User: How does an antibody grip a surface that mixes charged side chains with exposed loop backbone and only scattered nonpolar patches? That is the problem at this site on the CinA family protein from Treponema phagedenis.

Target: MMTNAEKVFKALKRQNKMLITAESLTGGLIAEKITEISGASDVLWGAFVVYNPEAKQKLLGISSSFLKTYGIVSEETAKKMAENALKKIGDCNKKLAYAIGITGIAGPTGGTPDTPVGTVCIGIAEKAGDTIIVKTKIEVFSGSRNEIREKAAETALSLLSKYLTEKK

Starting antibody Fv: VH: EVQLQQPGPVLVKPGASVRMSCKASGYTYTSPYMNWVKQSHGKSLEWIGIILLFIPYAKYNQKFKGKATLTVDTSSSTAYMELNSLTSEDSAVYYCTRTPYTGDDEDTDIYWGQGTSVTVSS VL: DVVLTQTPLSLPVNIGDQASISCKSTKSLLFYNGKTYLDWYLQKPGQSPQLLIYLASNRASGVPDRFSGSGSGTDFTLKISRVEAEDLGVYYCFQRIYDRTFGSGTKLEIK

Predicted starting complex, target first:
């Protein structure tokens, strides 16, 4: 049985395209899972770990006013993380076509009733000519801090795998 | 300074539908959720549902599922509510209210419209 | 389903009186983060509601210090130390843990 990372790897390799990740709560775990596969440099361009809100601002150009309006954990912020990761690299790598943005609350603290511990927002972005198309999803996972982080990374890879497969 | 503009009173026939708008005027929008609230004459307030102004995802109070439909024009940040199959029990004032990002539970940047009075009469 | 029951339903007062309004919830509004998700609103005659108190005891910006909220769990109180004419209207408690529910309302009016 192929892992979600292996599915993503094979689909990106088939398309001759690359992925960048912008990760908060997962701390680089999505990129790490891809790098476990021999040949990962063919499909993974790199990753931003933008854990602190200031890191989202400094590294990805997500303004403080945006974060005030949409919140640090939201589908809008996950979308912006994915978009800006692609924009930051620009056209210097023609194969770079996809990004994952992910933000959430791993816990055990930091939740509210409307955004409880386990809330994870995922953005899957694709370069389409001069525009960027983004699909988003929100999930609420149960479990410990590290179980939530693991489920988040696996779900992001699963969503990207499905997205890549449905394009055929 | 920030005001939510709602249409004036409407009179509608039983069985019909009504669609009302809620558009902000004035200062910059920092509260991305639009809520709708019903107030029947001399009664308390009832929360109908919430919609996100920038990605049109709506969540409803179960009581109003099938009765109310929330939509948004994302280009103008204008929210709409449609009520279908109107009866006399739908006669009420309907408020729109903008609220902050739901994960920021201490933000009190909340704005209310002046309400739209709907009267269902034959 | 959460029900918020307010008492009294009507509270006649003179200007300068102290007023006290009770709100009781059928479920605890204390969340695991230690916060209590009960707000108070005032609806003045002919106006839309305005926020007075959030998270049980915090006054919203611009709300005079004669307003105070207290309570936790299921029992809550709004107090007005010295009623002024601008305080007249209907007071609603509001919970935001289990979807969103308004209380039954308490009308503060002049004798």

Advisor: It has to pair charges, satisfy polar groups and fit closely at once. All structures and effects here are computed, and none is measured experimentally. Numbering runs sequentially along each chain; H: and L: mark the antibody's heavy and light chains, and unprefixed residues are the target's.

User: In CDR-H2, H:F54 lies against Y70. What does F to T at position H:54 do?

Advisor: It is predicted to strengthen binding, and becomes the baseline. Threonine still touches Y70 and adds a hydrogen bond to E76, while H:P32 also meets Y70. A small hydroxyl-bearing side chain probably suits this spot between a ring and an acid.

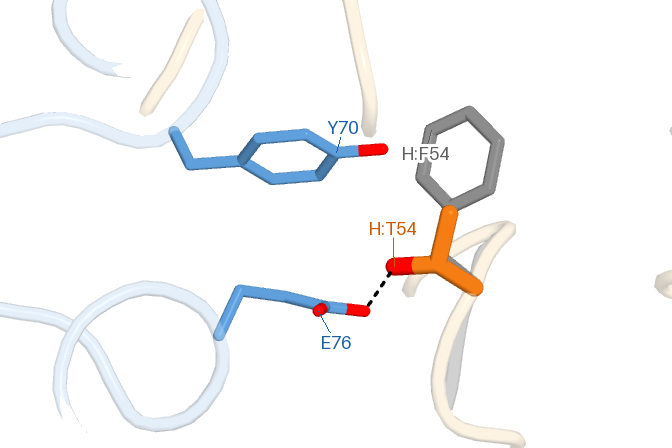
F to T at position H:54 beside Y70 and E76, with the old side chain gray, the new one orange and target residues blue. In every panel, a dashed line is a polar contact in that particular model; the text goes by what most predictions agree on, which may be fewer bonds.

User: What about Y to R at position H:57 with F to Y at position L:31? H:Y57 has no stable contact, and L:F31 rests on T112 and P113.

Advisor: The modelled interaction gets stronger, so both are carried forward. H:R57 forms a salt bridge with E75 and touches I138. L:Y31 keeps the ring's packing and hydrogen-bonds to the T112 backbone, and the H:G103 backbone now bonds to T115. Either new polar partner could explain the gain.

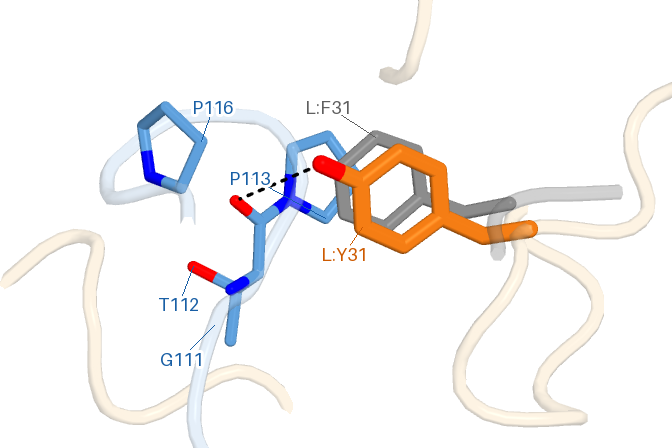
F to Y at position L:31, with G111, T112, P113 and P116.

User: L:N33 hydrogen-bonds to the G111 backbone, and L:I97 touches P113. Suppose we combine N to F at position L:33 with I to V at position L:97?

Advisor: The pair is predicted to destabilize the complex severely, and no reliable bound arrangement emerges. Phenylalanine cannot make asparagine's hydrogen bond, and valine has less reach, but this variant cannot separate the two effects.

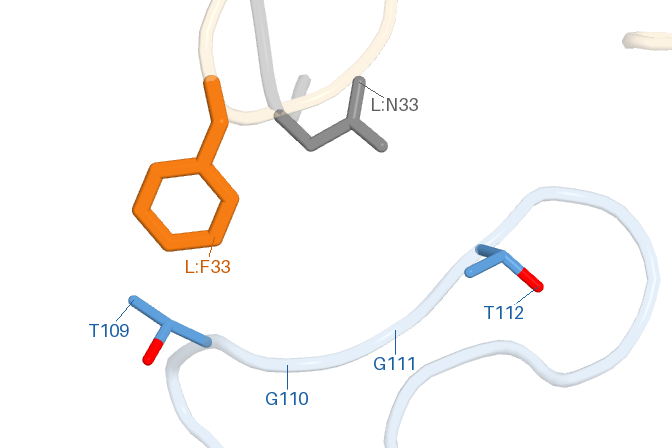
N to F at position L:33, near T109, G110, G111 and T112.

User: In CDR-H3, H:Y101 packs against Y70, G71 and V73 and bonds to the V73 backbone. H:T102 touches D114 and hydrogen-bonds with T112 and T115. How about Y to L at position H:101 with T to V at position H:102?

Advisor: This variant is predicted to bind far more weakly, with no dependable placement on the target. Both substitutions remove hydroxyls, plausibly leaving polar target groups without partners.

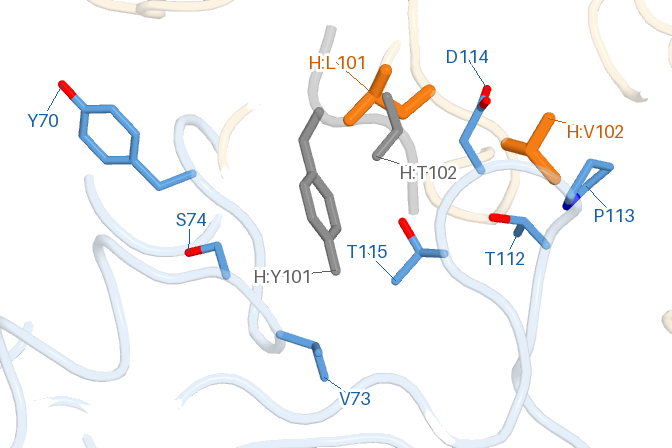
Y to L at position H:101 and T to V at position H:102, overlaid on the earlier pose, with Y70, V73, T112, D114 and T115.

User: And Y to L at position H:101 paired with Y to F at position H:29, where the tyrosine only grazes T69?

Advisor: That is predicted to weaken binding, so the baseline stays. H:F29 has no lasting contact, and H:L101 sits by D114, away from the Y70 patch. H:T102 gains loop contacts, but H:T54 loses packing on E76, and H:G103 and H:D105 lose their contacts with T115 and T112. Losing the H:Y101 anchor may let the antibody shift.

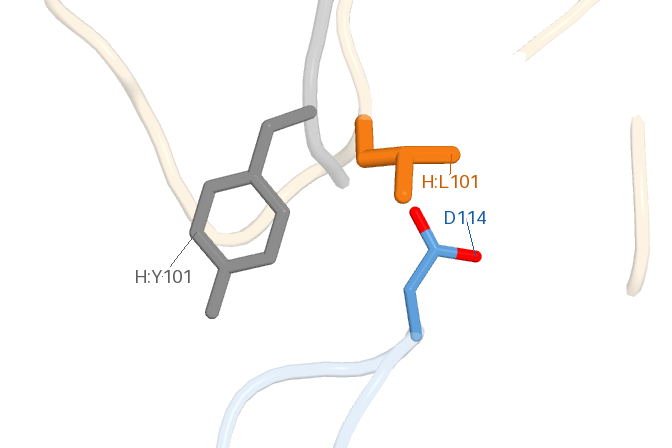
Y to L at position H:101 beside D114, with the old binder overlaid on the new pose.

User: L:Y31 holds T112 and P113, and L:Y37 also leans on P113. What follows from Y to R at position L:31 plus Y to L at position L:37?

Advisor: The modelled interaction gets much weaker, and the binding geometry is unresolved. Aromatic faces pack well against proline, so removing both rings probably dismantles the seat for P113.

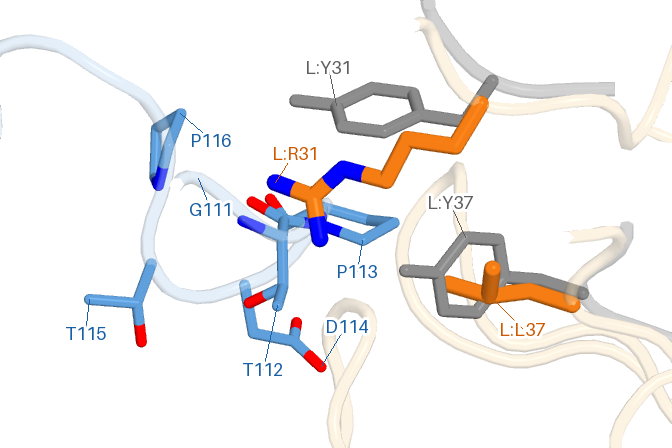
Y to R at position L:31 and Y to L at position L:37, overlaid on the earlier pose, with the loop from G111 to P116.

User: What does I to V at position L:97, against P113, do alone?

Advisor: Predicted binding is essentially unchanged, and the baseline keeps isoleucine. Valine only brushes P113, and H:T54 loses its packing on E76. Since shortening seems tolerated, N to F at position L:33 is the likelier cause of that earlier pair's result.

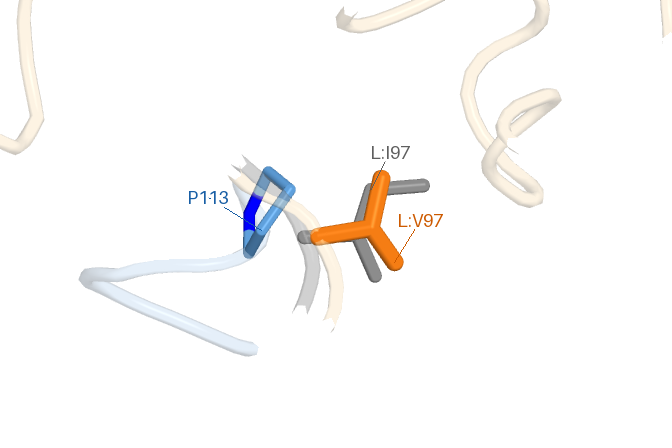
I to V at position L:97, next to P113.

User: And Y to L at position H:101 alone, replacing the ring that meets Y70, G71 and V73?

Advisor: It is predicted to weaken binding sharply. Leucine touches T69 and Y70 but makes no bond to V73. The H:D107 salt bridge to K68 and the H:G103 bond to T115 also disappear. Tyrosine's combination of broad ring and hydroxyl appears important, though the contacts do not explain why the loss is milder alongside H:F29.

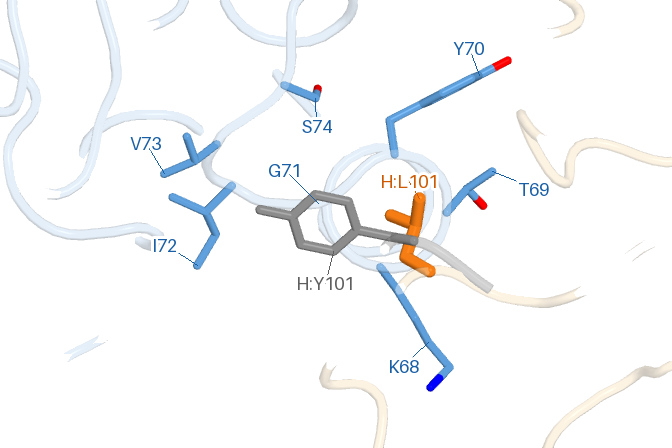
Y to L at position H:101, with the target stretch from K68 to S74.

User: In CDR-L3, L:R100 forms a salt bridge with D114. What of R to Y at position L:100?

Advisor: The substitution is predicted to destabilize the complex greatly, leaving no trustworthy pose. Neutral tyrosine presumably cannot replace arginine's charge beside the aspartate.

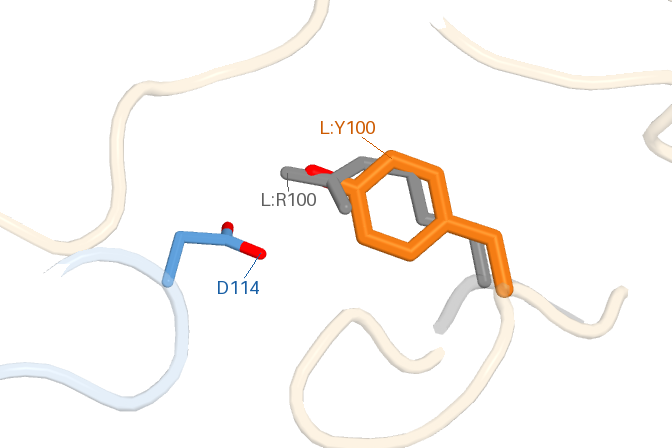
R to Y at position L:100, overlaid on the earlier pose, with D114.

User: Neither H:L52 nor H:P56 contacts the target consistently in the baseline. How do L to N at position H:52 and P to G at position H:56 fare together?

Advisor: The variant is predicted to bind more tightly and becomes the baseline. H:N52 hydrogen-bonds to E76, while H:T54 gives up its own bond there and its Y70 contact. H:G56 still touches nothing steadily. The amide may be a better-placed donor, or glycine may let the loop relax; neither is tested alone.

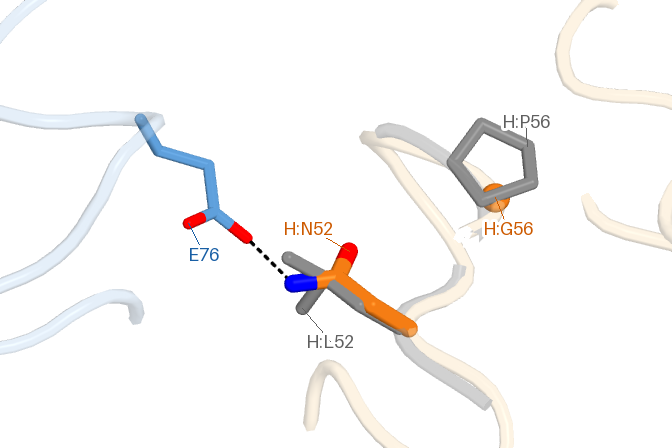
L to N at position H:52 and P to G at position H:56, with E76.

User: H:T102 sits against D114, and L:Y37 against P113. What happens with T to S at position H:102 and Y to L at position L:37?

Advisor: The modelled interaction gets far weaker, with no credible docking. Serine keeps the hydroxyl but loses a methyl, and leucine lacks the ring. Both variants containing L:L37 fare badly, which suggests that ring matters without isolating it.

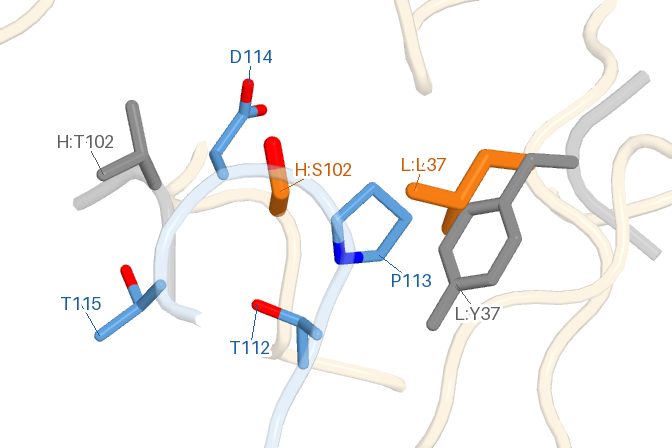
T to S at position H:102 and Y to L at position L:37, overlaid on the earlier pose, with T112, P113, D114 and T115.

User: H:P32 touches Y70, and the H:G103 backbone bonds to T115. What about P to L at position H:32 with G to S at position H:103?

Advisor: Together they are predicted to weaken binding substantially. H:L32 reaches T69 and Y70, and L:Y32 meets G111, but H:S103 makes no steady contact. H:T102 leaves D114, and L:N33 loses its G111 bond. Added bulk at either position may disturb the fit against the loop.

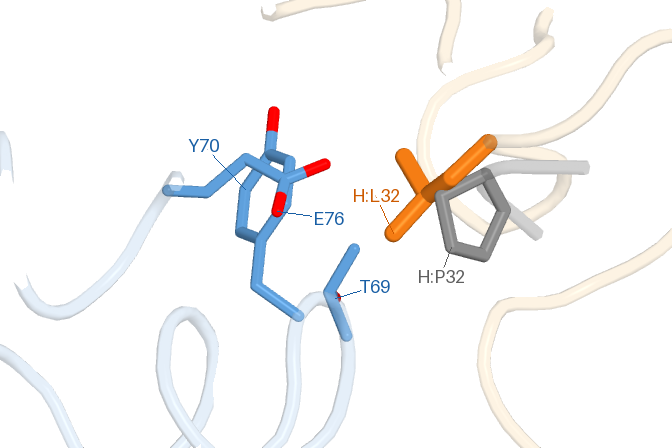
P to L at position H:32, with T69, Y70 and E76.

User: In CDR-H1, H:T30 just skims T69. What does T to P at position H:30 do?

Advisor: It is predicted to stabilize the complex and is kept. Proline skims T69 just as lightly, so contacts do not explain the gain; it might stiffen the loop in a useful shape.

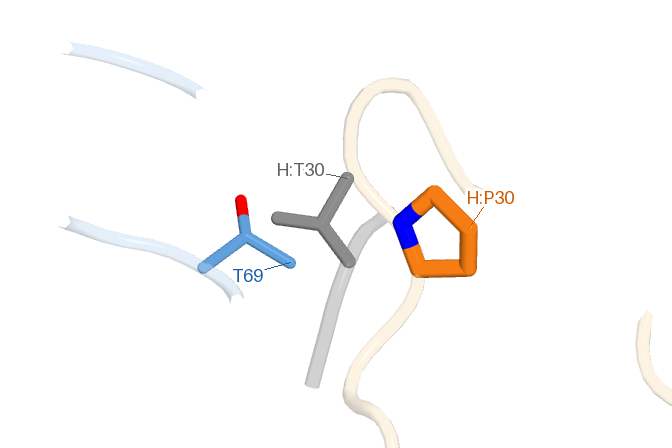
T to P at position H:30, near T69.

User: H:G103 now makes only glancing contact with T112 and T115. What about G to Q at position H:103?

Advisor: The modelled interaction gets weaker, and glycine stays. Glutamine finds no stable partner, and H:Y101 loses its packing on V73. As with serine, a side chain here may alter the shape of CDR-H3.

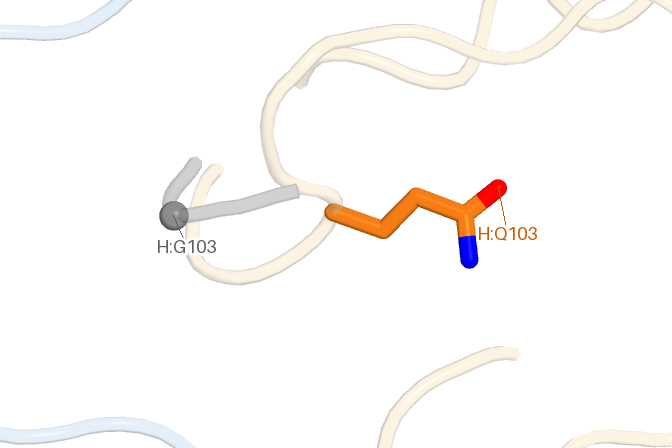
G to Q at position H:103, with the old binder overlaid on the new pose and no target residue close enough to draw.

User: Which design comes out best overall?

Advisor: The one carrying H:P30, H:N52, H:T54, H:G56, H:R57 and L:Y31. It is predicted to bind far more tightly than the start, with a confidently modelled interface.

Final antibody Fv: VH: EVQLQQPGPVLVKPGASVRMSCKASGYTYPSPYMNWVKQSHGKSLEWIGIINLTIGRAKYNQKFKGKATLTVDTSSSTAYMELNSLTSEDSAVYYCTRTPYTGDDEDTDIYWGQGTSVTVSS VL: DVVLTQTPLSLPVNIGDQASISCKSTKSLLYYNGKTYLDWYLQKPGQSPQLLIYLASNRASGVPDRFSGSGSGTDFTLKISRVEAEDLGVYYCFQRIYDRTFGSGTKLEIK

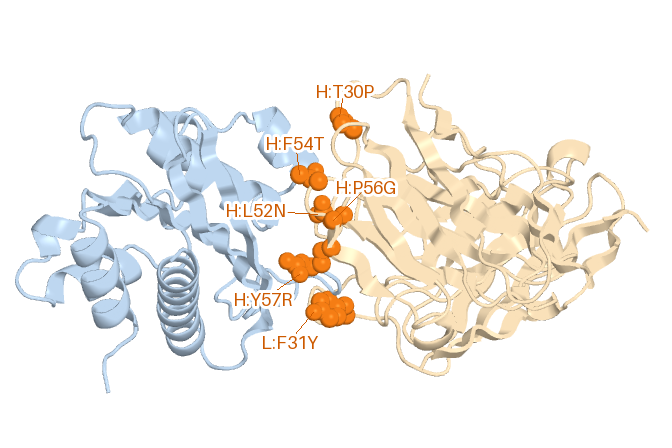
The final complex, with the target pale blue, the binder pale orange and side chains that differ from the start as orange spheres.

User: So what does this target want from a binder?

Advisor: The predictions favor tyrosine at H:101, covering Y70 and G71 and bonding to the V73 backbone. Around P113 they favor tyrosines at L:31 and L:37, with isoleucine or valine at L:97. Charges are best paired: L:R100 with D114, H:R57 with E75 and H:D104 with K68. Near E76 they favor small polar side chains at H:52 and H:54, and for loop shape, apparently, proline at H:30 and glycine at H:103. They argue against leucine at H:101 and tyrosine at L:100 and, less certainly, against phenylalanine at L:33 or stripping the rings from around P113.